# Fitting a two-helix minibinder to a phasin domain

A tryptophan offers its broad ring at one end of a long, largely hydrophobic site on this target, a bacterial phasin domain-containing protein. The starting design, a 63-residue minibinder, laid two helices along that site.

The target sequence: MTDAKKMAKQMIDFYKTTFDNSFSAMMMLQEQMERMSTMFWGQMTNLPDESKKALLEWTKNYKKGCEEFKKMMDDSFKKLETYFAEGEKPEKAKAV

The starting binder: SLPSSPKAQKRAVVEQHLPLPRELRRALVGLVEADGDTSDEDVERLKAIFDDIEALMEAEIAQ

Predicted structure:
Amino acid sequence: MTDAKKMAKQMIDFYKTTFDNSFSAMMMLQEQMERMSTMFWGQMTNLPDESKKALLEWTKNYKKGCEEFKKMMDDSFKKLETYFAEGEKPEKAKAV
Amino acid sequence: SLPSSPKAQKRAVVEQHLPLPRELRRALVGLVEADGDTSDEDVERLKAIFDDIEALMEAEIAQ
């Protein structure tokens, strides 16, 4: 149990780090796409301000949704960490 | 007029990460079952955590 618990925590940490890195990279790319879109919008013939405002609001809502997903995943990793750390005590449960 | 659909982009991000909890589930449940000291109840609790995680991700994809 203890060795399996240590291995499990290491696996959770590895997957969490992998997820964090992948998610951060994707969010950076999304931000670059936003900047490119904004620059492109400014170079085109005058598009309606409503369209530009809608794009900005849409993008903000998308990013917030993605950050909420990240939070959900972080909470999920925490549940897994708690499962393996909590109450799964060493030998005291066996003897006294 | 929008350069990309925000819902399609969000779905793609969630779908891209869906295999991760599934792979982790397989690895952790396999580890715990191979250990042999984990009760069936504890194994089922671990599986329930993953069921919840995957259900939340599926809901994000469906929306």

All structures and outcomes here were computed rather than measured, so they are plausible but untested predictions. Each step made one substitution in the best design so far, called the template.

## The second helix and the connecting loop

The first step, I53Y, replaced a binder isoleucine that rested against target Ser76. With this substitution, the target was predicted to find the binder a far looser partner. The complex could not be placed reliably, so the new contacts are unknown, but tyrosine may have been too bulky for the space.

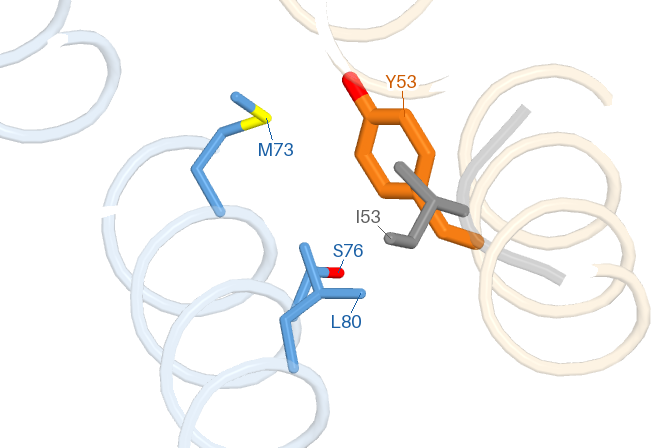
I53Y, with the old side chain in gray, the new one in orange, and target Met73, Ser76 and Leu80 in blue. Here and below, any dashes link polar atoms that lie close in one sampled model; only those that persist from model to model count as bonds in the text.

Next door, D52M changed an aspartate that had no lasting contact with the target. The model suggested that this left affinity far lower than before. No dependable arrangement emerged. Losing a surface charge may have mattered, though the contacts offer no explanation.

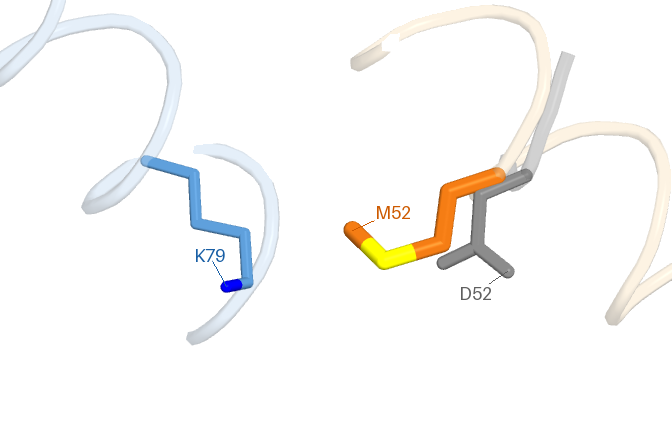
D52M beside target Lys79.

D52I exchanged the same aspartate for a branched side chain. Predicted binding worsened, and Ile52 made no steady contact either. Since both hydrophobic replacements lost ground, this position may prefer a charge, perhaps for solvation or for a distant attraction to target Lys79.

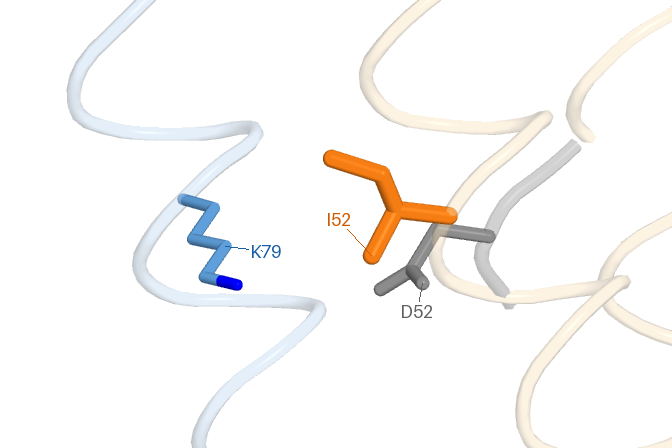
D52I beside target Lys79.

In the binder's loop, T38I replaced a threonine that only grazed target Tyr83. Computed binding was sharply down against the template, and the binder's placement became uncertain. Threonine's hydroxyl can steady a turn through hydrogen bonds, so isoleucine may have unsettled the link between the helices.

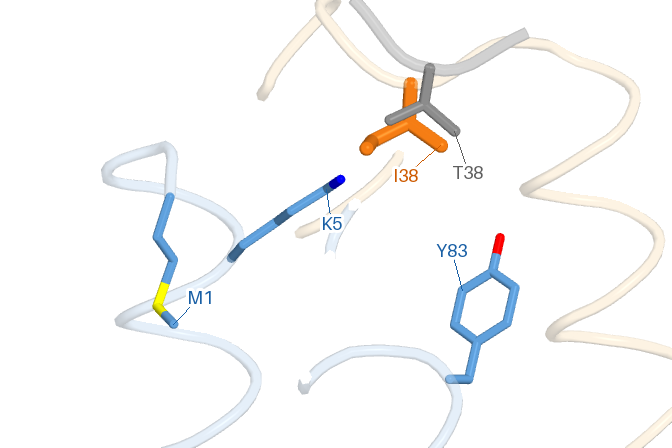
T38I with target Met1, Lys5 and Tyr83.

## Around target Tyr83 and Phe84

Binder Leu46 lay against the rings of target Tyr83 and Phe84, and L46F gave it a ring of its own. The variant's modelled binding fell far short of the template's. No trustworthy pose was found, possibly because a rigid phenyl group could not fit where leucine had.

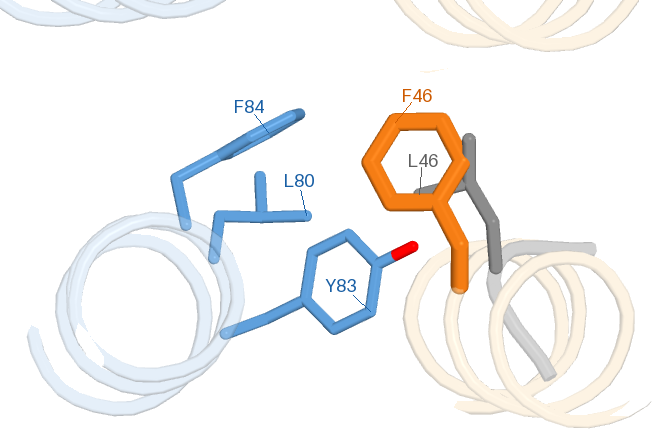
L46F with target Leu80, Tyr83 and Phe84.

L28F made the same exchange on the first helix, where binder Leu28 nestled among target Ala8, Met11, Ile12 and Phe84. This binder was expected to engage the target much less tightly than the template. Its position was again unresolved, and crowding in an enclosed spot is a reasonable guess at the cause.

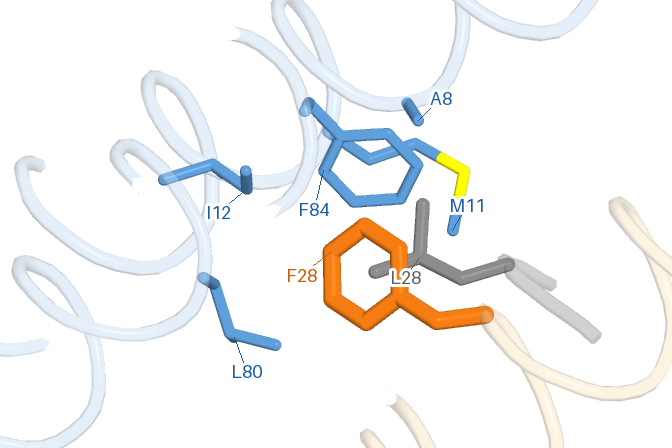
L28F among target Ala8, Met11, Ile12, Leu80 and Phe84.

L46Q returned to the leucine on target Tyr83 and Phe84, this time with a polar amide. The prediction was for a much weaker partner, with no well-defined complex. Taken with L46F, this suggests that position 46 needed both leucine's greasy character and its moderate size.

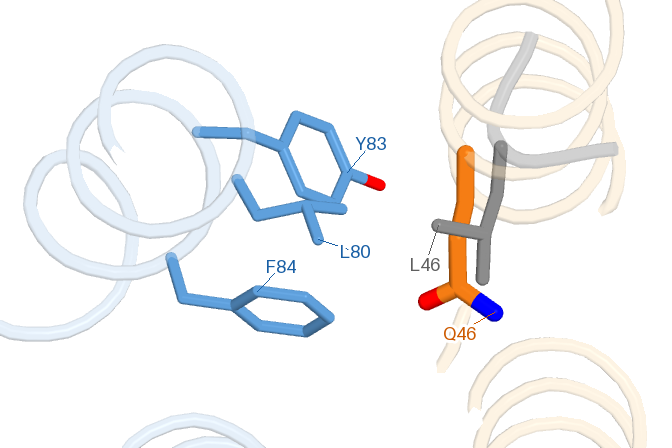
L46Q with target Leu80, Tyr83 and Phe84.

## The two ends of the binder

Near the binder's N-terminus, L2N replaced a leucine that leaned on target Trp58. The model left affinity about where it was, and the starting design remained the template. Asn2 had no steady partner, while contacts elsewhere were reshuffled: binder Glu60 reached target Phe69, for example, as binder His17 left it. The gains and losses may have cancelled out.

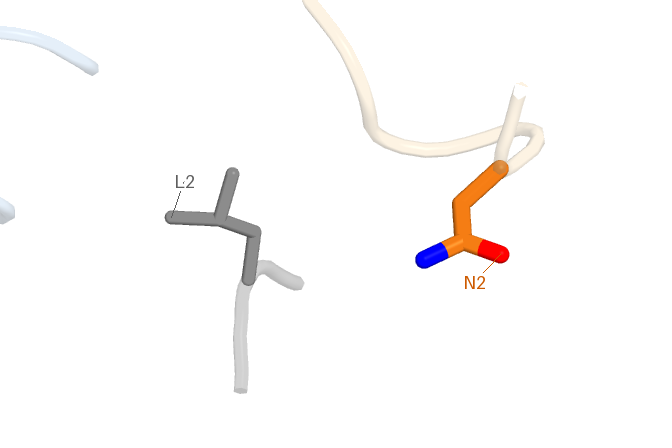
L2N, with the old binder overlaid on the new pose and no target residue near enough to draw.

Toward the C-terminus, L56F enlarged a leucine that touched target Met72. Predicted binding improved greatly, and this variant became the template. Phe56 still met Met72, while on the other helix binder Glu23 gained target Tyr15 and binder Leu24 gained target Met11. A side chain with longer reach may have covered the methionine better and helped seat the whole binder.

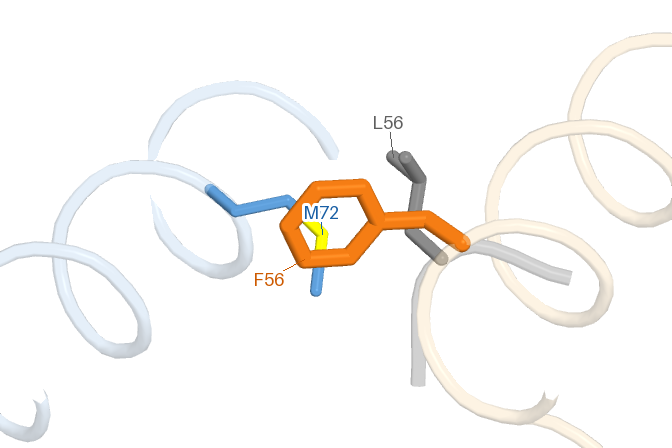
L56F beside target Met72.

In that template, binder Pro6 sat against target Trp58, Asn61 and Tyr62, and the next step was P6F. Computed binding went up, and the substitution was carried forward. The pose shifted, with Phe6 fitting among target Gln30, Met33, Trp58 and Tyr62 and making backbone-mediated hydrogen bonds with Gln30 and Tyr62.

Binder Leu2 and Pro3 also picked up target Leu55, while binder Gln9 let go of Trp58 and Tyr62. The larger ring probably anchored this end of the helix in an aromatic pocket. Removing proline also frees a backbone amide, which may have helped the helix settle.

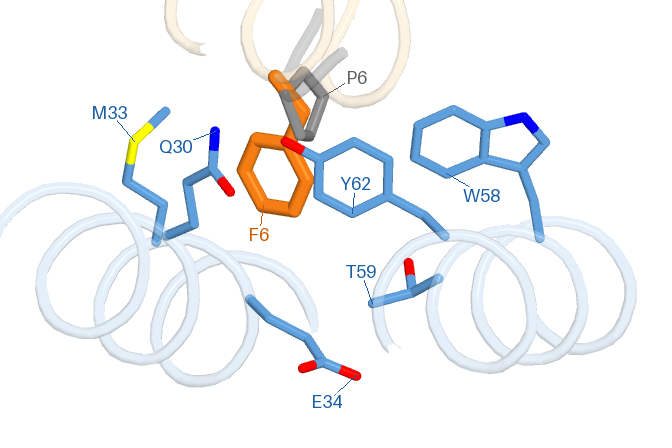
P6F, with the old binder overlaid on the new pose, among target Gln30, Met33, Trp58 and Tyr62.

## Beside target Tyr15

P21L changed a first-helix proline that had no regular contact with the target. The variant outperformed the template in predicted binding and replaced it, now carrying P6F/P21L/L56F. Leu21 reached target Tyr15 and Phe77, although binder Leu24 lost touch with target Ile12. The gain plausibly came from covering two aromatic rings with a hydrophobic side chain that also suits a helix.

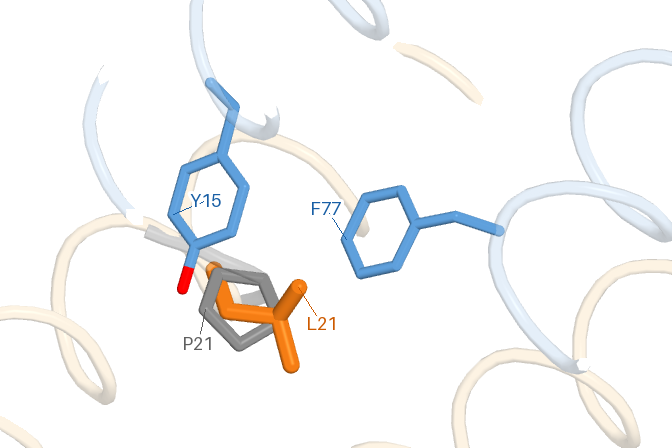
P21L with target Tyr15 and Phe77.

H17V replaced a histidine that lay against target Phe19, hydrogen-bonded to Ser22 and shared a backbone hydrogen bond with Tyr15. The binder bearing it was modelled as engaging the target far less tightly, so the template stayed. Val17 kept the Phe19 contact but neither hydrogen bond, and binder Gln9 also lost its bond to target Gln30. Even this oily surface seems to reward a well-placed polar group, which valine cannot supply.

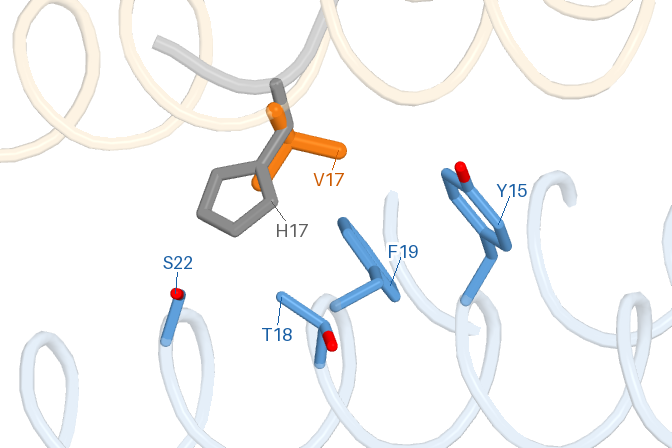
H17V with target Tyr15, Thr18, Phe19 and Ser22.

## The methionine patches

F56K put a lysine in place of the binder phenylalanine that by now touched target Phe69 and Met72. The target was predicted to find this an essentially unchanged partner, and Phe56 was retained. Lys56 kept only Met72, while binder Ile49 gained target Tyr83 and binder Met57 lost Phe69. A ring therefore seemed unnecessary, at least in this later template. Lysine's long carbon chain may cover the methionine about as well.

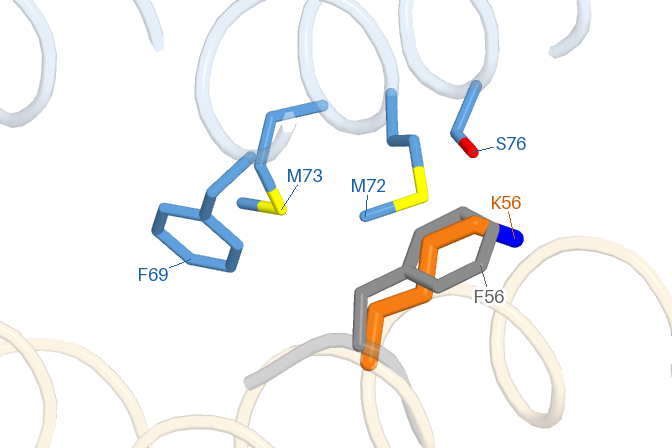
F56K with target Phe69, Met72, Met73 and Ser76.

L28E introduced a charge where the binder's leucine contacted target Ala8, Ile12 and Phe84. Modelled affinity stayed roughly where it was, and the substitution was not kept. Glu28 held all three contacts and added target Met11, while binder Leu21 lost target Phe77. Given the earlier L28F result, bulk may matter more than polarity here, since a flexible glutamate could lend its carbons and turn its charge aside. The two were tried on different templates, however.

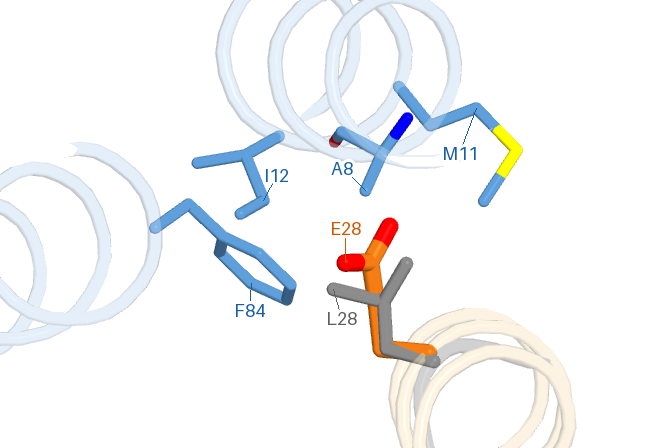
L28E among target Ala8, Met11, Ile12 and Phe84.

One turn along the helix, L31F replaced a leucine resting on target Ala4. Predicted binding held, and the template kept its leucine. Phe31 touched target Met7 instead, suggesting that this edge of the interface had room to trade one modest contact for another.

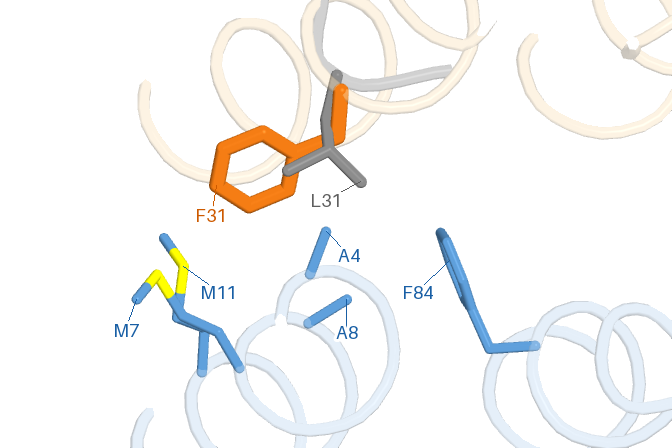
L31F with target Ala4, Met7, Ala8, Met11 and Phe84.

## The pocket at target Trp58 and Tyr62

F6P restored proline where binder Phe6 sat among target Gln30, Met33, Trp58 and Tyr62. Computed binding dropped far below the template's, so Phe6 stayed. Pro6 still touched three of those residues but lost Met33 and the backbone hydrogen bond with Gln30. Binder Leu2 and Pro3 also came away from target Leu55. This reversal supports the idea that phenylalanine both filled the pocket and positioned the binder's N-terminus.

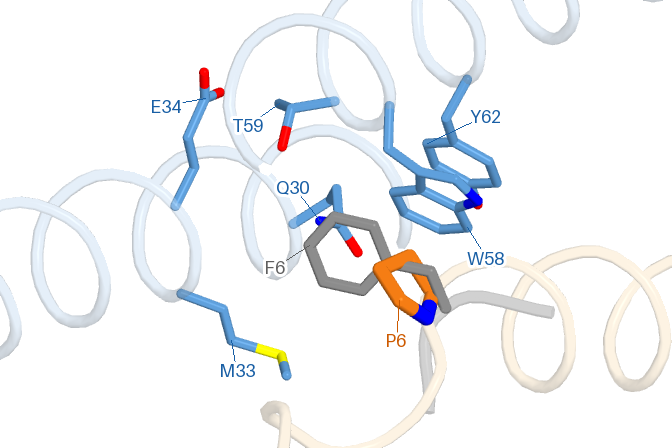
F6P among target Gln30, Met33, Trp58 and Tyr62.

## The whole interface

The best design overall carried P6F/P21L/L56F. It was predicted to bind far better than the starting design, with a confidently modelled interface.

Its sequence: SLPSSFKAQKRAVVEQHLPLLRELRRALVGLVEADGDTSDEDVERLKAIFDDIEAFMEAEIAQ

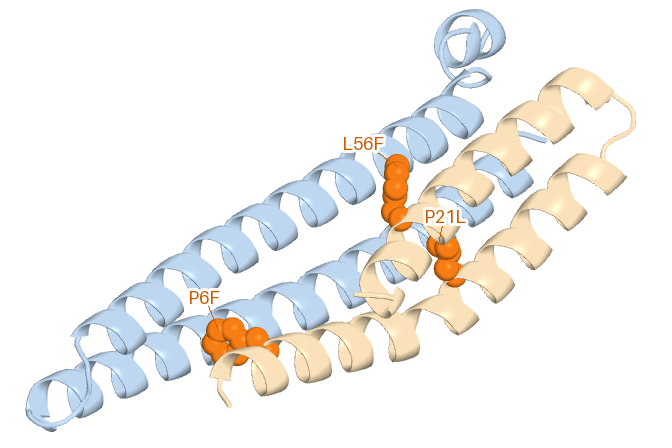
The final complex, with the target in pale blue, the binder in pale orange and the side chains that differ from the start as orange spheres.

The predictions favored a long hydrophobic face with a polar anchor near its middle. On the binder's first helix, that meant phenylalanine at position 6 for the target's Trp58 and Tyr62 pocket, histidine at 17 to hydrogen-bond with target Ser22, and leucine at 21 against target Tyr15 and Phe77. On the second, it meant compact aliphatic side chains at 46 and 53, and a longer one at 56 over target Met72, where phenylalanine and lysine fared alike. Binder positions 2 and 31 tolerated the changes tried, and 28 accepted glutamate.

The predictions argued against aromatic rings at binder positions 28, 46 and 53, glutamine at 46, valine at 17 and proline at 6 or 21. They also disfavored hydrophobic replacements for binder Thr38 and Asp52, even though those residues made little or no contact with the target.